Engineer: Which surface of the target does this binder cover?

Analyst: A mostly helical patch on bacterial acyl carrier protein, where methionine, leucine and valine side chains lie among acidic and polar ones. The binder is a 93-residue miniprotein that meets it mainly with helices 1 and 3. Every structure and every effect on binding here is a computational prediction, not a measurement.

Engineer: The target sequence is: MDDTELRSIVIATLKEIAPEIEEAGLRPERPLRQQVDLDSMDWLNFLVGLAGRLAVEIPEADYRKLATVNDLVAYLRDARRRAG

The starting binder is: NPAENDTPAERAYRRRFYPTFAQLMGRTIHLFPPEDQELFRSLHAKIIRLGLSLETLPQIYDAFYEIVKSAAEDRARAERALRRMQAVIEAAQ

Folding the sequences together gives this model.
């Protein structure tokens, strides 16, 4: 799975929680919670849902590393390579 | 026995809250000493039994997010957040 496909899945998962989002309006280098109004429950649901959709584990200690779309894509690429 | 007075948004919020809380608690709880594990479980049971208000649940989730984020690398911070979550739940009784 390449980065373009991972990015699409990240956005699709985010839209399930915040349907008003348009990908063109997101800055992939900026923190998502500064761009989208997500409370802590929404953010946790997003991360849990994303991990489940991609069949990877995201250790909770790593959550602090996952602020931007770019962070998520890079982390998930590495996590999928280790999955199995 | 669903909450008949919830709006669709309120029902969706409760539906998202409980499974995610249970899943992440299960992944995190082993990092605490036994006394705190028992506290954590008891608080989870209270959340389910009390049917807490939609004003209270976000406060619980804020504390819970801190617990989950901190438990592996800063247990003292996670333990303080567990006590904060306890206080929110007890005040809601």
């Amino acid at each position: 799975m390449d980065d373009t496909e991972l990015r699409s899945i990240v956005i699709a998962t985010l839209k399930e929680i915040a349907p008003e989002i348009e990908e063109a309006g997101l800055r992939p280098e900026r923190p998502l919670r500064q761009q989208v109004d997500l409370d802590s429950m929404d953010w946790l649901n997003f991360l849990v849902g994303l991990a489940g959709r991609l069949a990877v584990e995201i250790p909770e200690a790593d959550y602090r590393k996952l602020a931007t779309v770019n962070d998520l894509v890079a982390y998930l690429r590495d996590a999928r390579r280790r999955a199995g | 026995n669903p909450a008949e007075n919830d709006t669709p948004a309120e029902r969706a919020y409760r539906r998202r809250f409980y499974p995610t809380f249970a899943q992440l608690m299960g992944r995190t709880i082993h990092l605490f000493p036994p006394e705190d594990q028992e506290l954590f479980r008891s608080l989870h049971a209270k959340i389910i039994r009390l049917g807490l208000s939609l004003e209270t649940l976000p406060q619980i989730y804020d504390a819970f997010y801190e617990i989950v984020k901190s438990a592996a690398e800063d247990r003292a911070r996670a333990e303080r957040a567990l006590r904060r979550m306890q206080a929110v739940i007890e005040a809601a009784q």

Take binder Arg16 to Val. This helix 1 arginine rests against target Met41 and forms a salt bridge with target Asp42. What does the mutation do to affinity?

Analyst: It lowers predicted affinity, and the mutant cannot be placed reliably on the target. Valine probably lacks the reach and charge that suit this spot. The starting design remains the incumbent, the best so far, on which the next mutant is built.

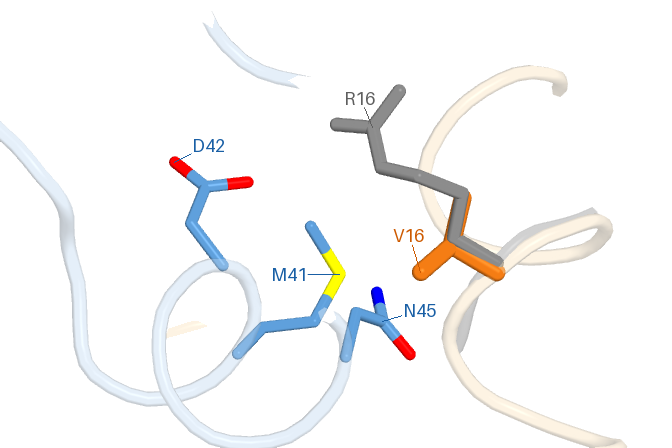
Arg16 to Val laid onto the incumbent's pose, with the old side chain gray, the new one orange, and target Met41, Asp42 and Asn45 blue. Only one of the repeated predictions is pictured each time, with dashes for its possible hydrogen bonds; the text counts only contacts that most of the models share.

Engineer: Binder Gln23, in helix 1, only grazes target Val48. After Gln23 to Ile, does binding go down?

Analyst: No, predicted binding goes up sharply, and this mutant becomes the incumbent. Isoleucine also just grazes Val48, so the contacts don't explain the gain. A nonpolar side chain may simply be a better neighbour for valine.

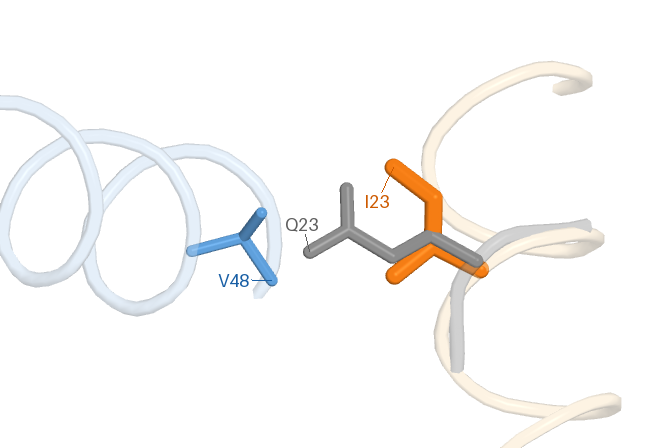
Gln23 to Ile beside target Val48.

Engineer: In helix 3, binder Tyr61 lies against target Ser40, Met41 and Leu44. Is binding better after Tyr61 to Lys, or not?

Analyst: It's predicted to be far worse, with no dependable bound arrangement. Placing a charge against methionine and leucine is probably costly.

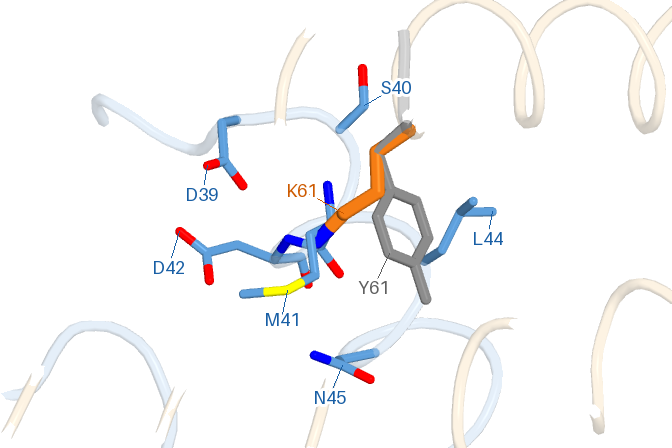
Tyr61 to Lys laid onto the incumbent's pose, near target Ser40, Met41 and Leu44.

Engineer: Binder Tyr13, in helix 1, leans on target Met41. Give me a call on Tyr13 to Ala: keep, cut, or indifferent?

Analyst: Cut; modelled binding worsens greatly, and the binder's placement becomes uncertain. A methyl group is likely too small to cover the surface that the ring does.

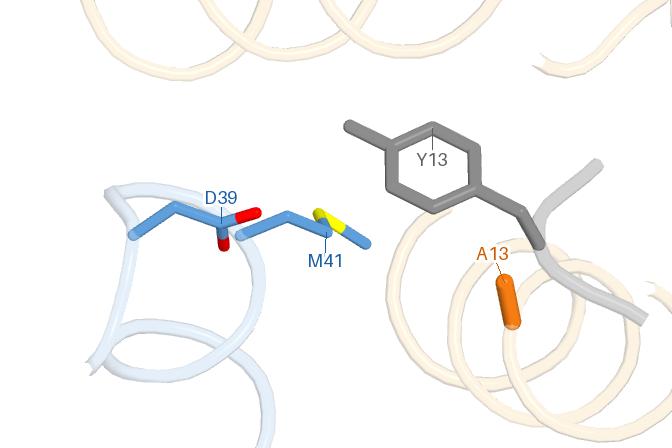
Tyr13 to Ala with target Asp39 and Met41.

Engineer: Binder Lys69, in helix 3, brushes target Glu60, Ala61 and Tyr63. Summarise the consequence of Lys69 to Thr.

Analyst: Enhanced predicted binding, so the mutation is carried forward. Threonine sits against target Tyr63 and Arg64 and hydrogen-bonds to the latter. That arginine also gains a salt bridge with binder Glu66 and a hydrogen bond with binder Ser70, although binder Arg77 now brings a like charge near it. Binder Tyr65 loses contact with target Ser40 and Trp43. Removing a long, positive side chain plausibly lets Arg64 approach.

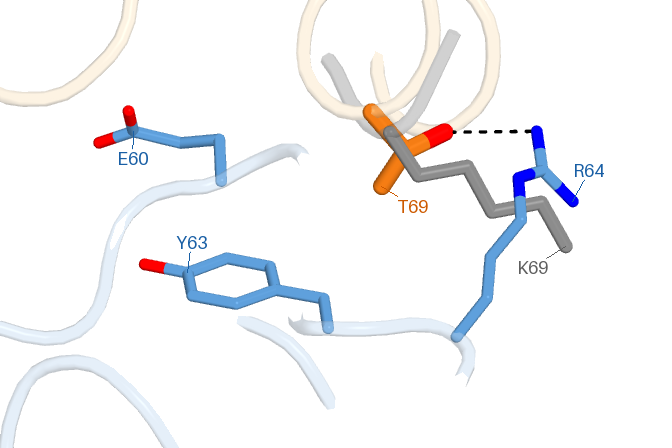
Lys69 to Thr with target Glu60, Tyr63 and Arg64.

Engineer: With that threonine touching target Tyr63 and bonded to Arg64, which direction does binding move with Thr69 to Arg?

Analyst: Downward, in the prediction, so threonine stays. Arginine only skims target Glu60, Ala61, Tyr63 and Arg64, while binder Tyr65 regains target Trp43. This resembles the lysine arrangement, suggesting that long, positive side chains fit poorly beside Arg64.

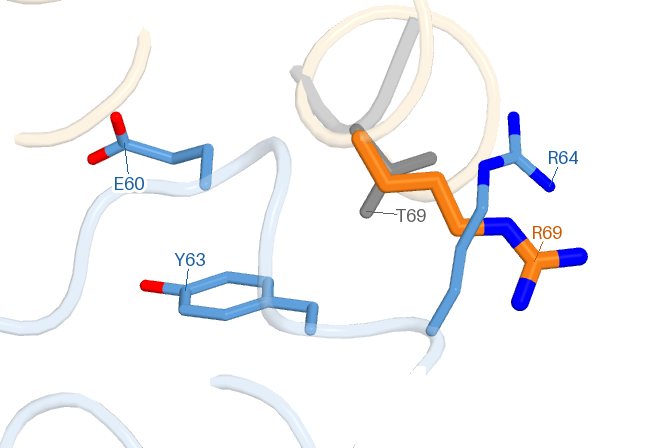
Thr69 to Arg with target Glu60, Tyr63 and Arg64.

Engineer: In the present incumbent, binder Arg16 rests on target Met41. What does Arg16 to Val do to affinity in this background?

Analyst: It lowers computed affinity a great deal. Valine hardly reaches target Asn45. Binder Thr20 and Phe64 pick up target Met41, but binder Tyr13 loses it, and binder Tyr61 leaves target Ser40 and Leu44. This incumbent shows no salt bridge at position 16, so arginine's length may matter apart from its charge.

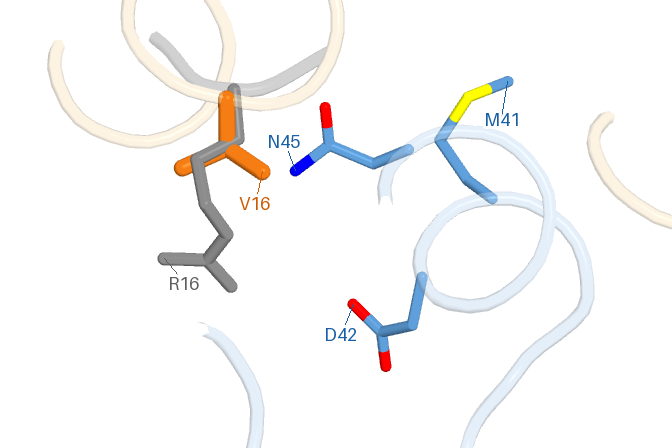
Arg16 to Val with target Met41, Asp42 and Asn45.

Engineer: Binder Val68, in helix 3, sits against target Leu44 and Glu60. Does binding drop after Val68 to Asn?

Analyst: Yes, it's predicted to drop steeply, and no convincing complex emerges. An amide beside leucine probably gives up water without finding replacement hydrogen bonds.

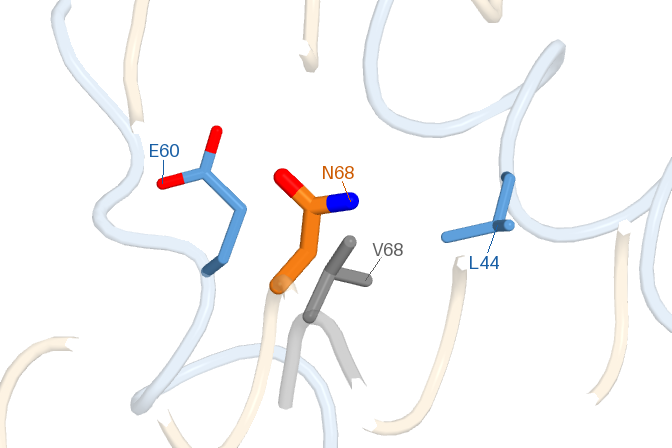
Val68 to Asn with target Leu44 and Glu60.

Engineer: Back to binder Tyr61, still against target Ser40, Met41 and Leu44. Is binding better after Tyr61 to Gly, or not?

Analyst: Better, yes, as modelled, making this the incumbent. Glycine has only faint contact with target Ser40 and Met41. Binder Tyr13 shifts from Met41 to target Asp39 and Asp42, binder Arg16 trades Met41 for target Ile17, and binder Val68 loses target Glu60. Removing the ring may give the partners room to resettle. The trouble with lysine, then, seems to be what it adds.

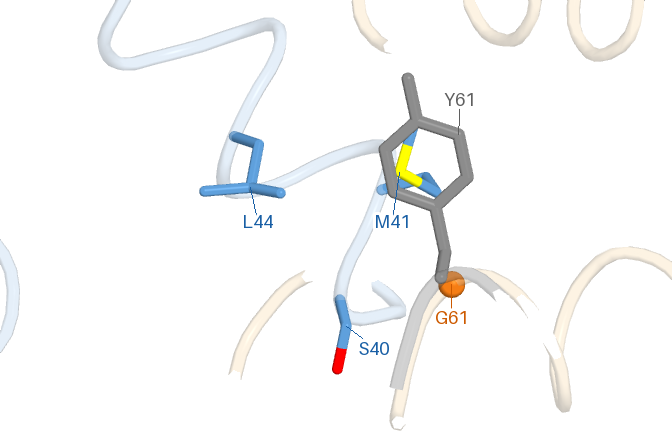
Tyr61 to Gly with target Ser40, Met41 and Leu44.

Engineer: Binder Thr20, in helix 1, nestles against target Met41, Leu44 and Asn45, hydrogen-bonding to the last. Thr20 to Asn: keep, cut, or indifferent?

Analyst: Cut; expected binding worsens. Asparagine keeps the bond to Asn45 but loses Met41 and Leu44. Binder Tyr13 also comes off target Asp42, and binder Arg16 off target Ile17 and Asn45. Threonine likely suits this mixed surface by offering both a hydroxyl and a methyl group.

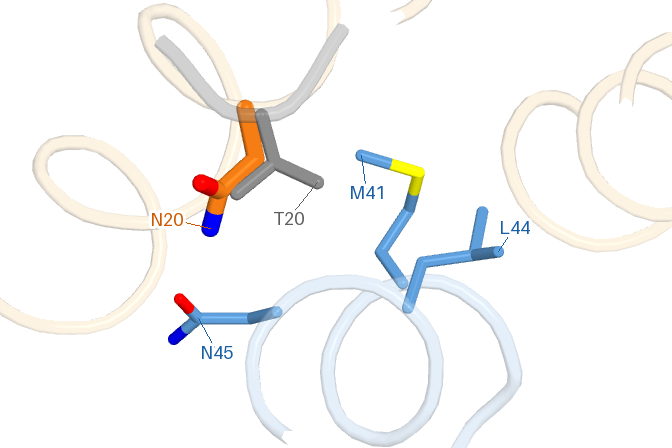
Thr20 to Asn with target Met41, Leu44 and Asn45.

Engineer: Binder Arg27, in helix 1, lies against target Glu60 in a salt bridge. Sum up the effect of Arg27 to Asn.

Analyst: Essentially unaltered predicted binding, so the incumbent stands. Asparagine still touches Glu60 and hydrogen-bonds to it, so a neutral polar partner appears sufficient.

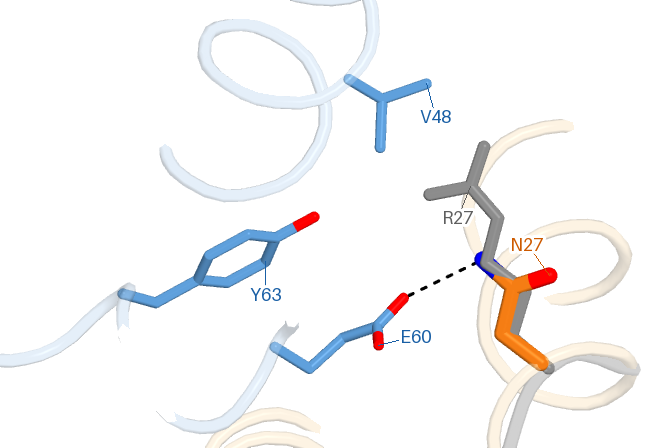
Arg27 to Asn with target Val48, Glu60 and Tyr63.

Engineer: Binder Phe17, in helix 1, presses on target Met41. Which way does binding move with Phe17 to Trp?

Analyst: Nowhere much; the prediction stays flat, and phenylalanine remains. Tryptophan also covers Met41. Binder Val68 swaps target Leu44 for Glu60 and Tyr63, and binder Ile23 loses its packing against target Val48. Either aromatic ring seems to suit the methionine.

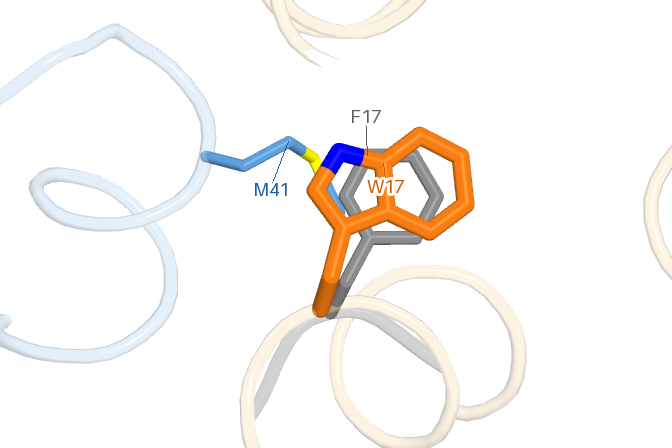
Phe17 to Trp beside target Met41.

Engineer: Binder Glu73, in the loop after helix 3, touches target Ala61. What does Glu73 to Arg do to affinity?

Analyst: Nothing meaningful; computed affinity holds steady, and the mutation isn't kept. Arginine retains Ala61 and adds a salt bridge to the target's Asp62. Competition from water may leave that pairing worth little.

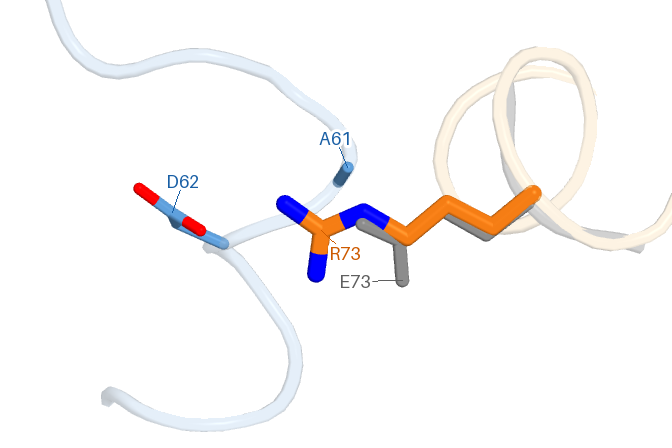
Glu73 to Arg with target Ala61 and Asp62.

Engineer: In the same loop, binder Ala72 scarcely meets target Ala61. After Ala72 to Trp, does binding go down?

Analyst: No, it's predicted to stay about level, and alanine remains. Tryptophan settles on Ala61 while binder Glu73 loses it, and binder Val68 again moves from target Leu44 to Glu60 and Tyr63. The gains and losses may cancel.

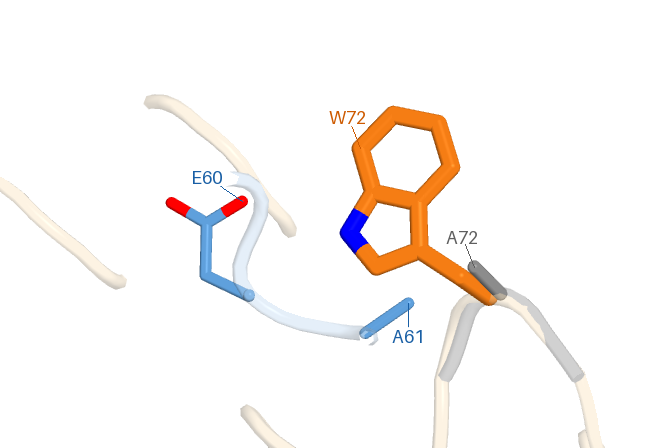
Ala72 to Trp with target Glu60 and Ala61.

Engineer: Binder Tyr65, in helix 3, lies on target Ser40 and Leu44. Is binding better after Tyr65 to Phe, or not?

Analyst: Not better; modelled binding is about unchanged, so tyrosine stays. Phenylalanine makes the same contacts, suggesting that the hydroxyl contributes little.

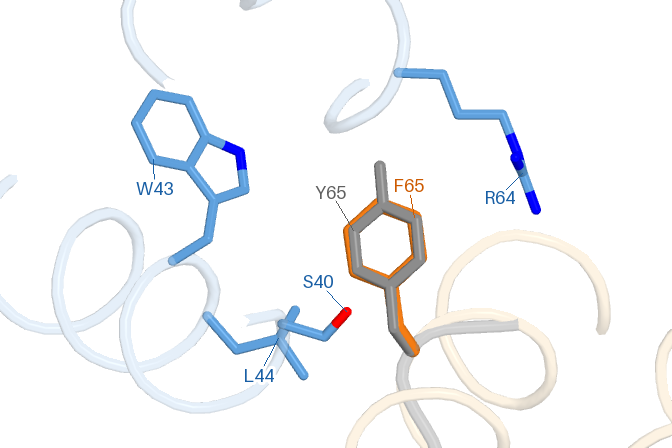
Tyr65 to Phe with target Ser40, Trp43, Leu44 and Arg64.

Engineer: Binder Val68 now rests on target Leu44. Your call on Val68 to Ala: keep, cut, or indifferent?

Analyst: Indifferent; predicted binding is flat, and valine stays. Alanine gives up Leu44 and just brushes target Glu60, which binder Thr28 now contacts. Set beside the asparagine mutant, this suggests the position tolerates shrinking better than polarity, though the backgrounds differ.

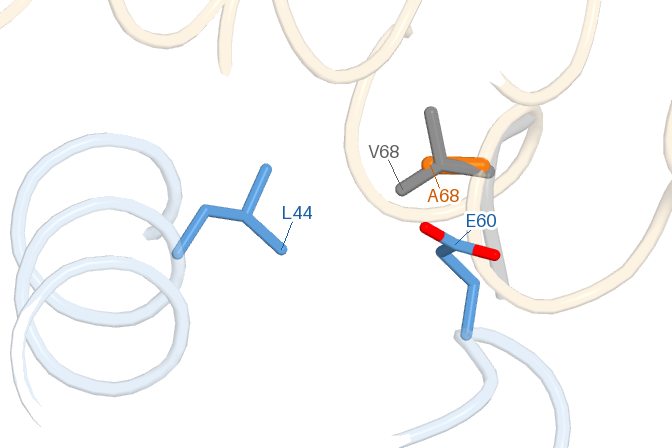
Val68 to Ala with target Leu44 and Glu60.

Engineer: Which design ranks best overall?

Analyst: The one carrying Gln23 to Ile, Lys69 to Thr and Tyr61 to Gly. It is predicted to bind far better than the start, with a confidently modelled interface.

Its sequence is: NPAENDTPAERAYRRRFYPTFAILMGRTIHLFPPEDQELFRSLHAKIIRLGLSLETLPQIGDAFYEIVTSAAEDRARAERALRRMQAVIEAAQ

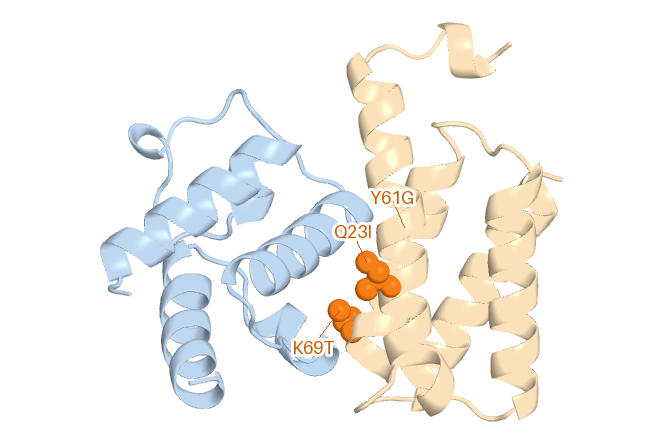
The whole final complex, with the target pale blue, the binder pale orange, and the side chains that differ from the start as orange spheres.

Engineer: So what does this target want from a binder?

Analyst: The predictions favor largely nonpolar cover over target Met41, Leu44 and Val48, supplied by binder Phe17, Ile23, Leu24, Phe64, Tyr65 and Val68. Binder positions 17 and 65 accept another aromatic ring, and position 61 does best with glycine among the residues tried. Binder Thr20 joins that packing while hydrogen-bonding to target Asn45.

Around this core, they favor binder Tyr13 and Arg16 for reaching target Asp39 and Asp42, a hydrogen-bond donor at binder position 27 for target Glu60, and the short, neutral binder Thr69 beside target Arg64. Extra bulk or reversed charge in the loop brings no clear gain. They disfavor shortening binder position 13 or 16, asparagine at 20 or 68, and long, positive side chains at 61 or 69.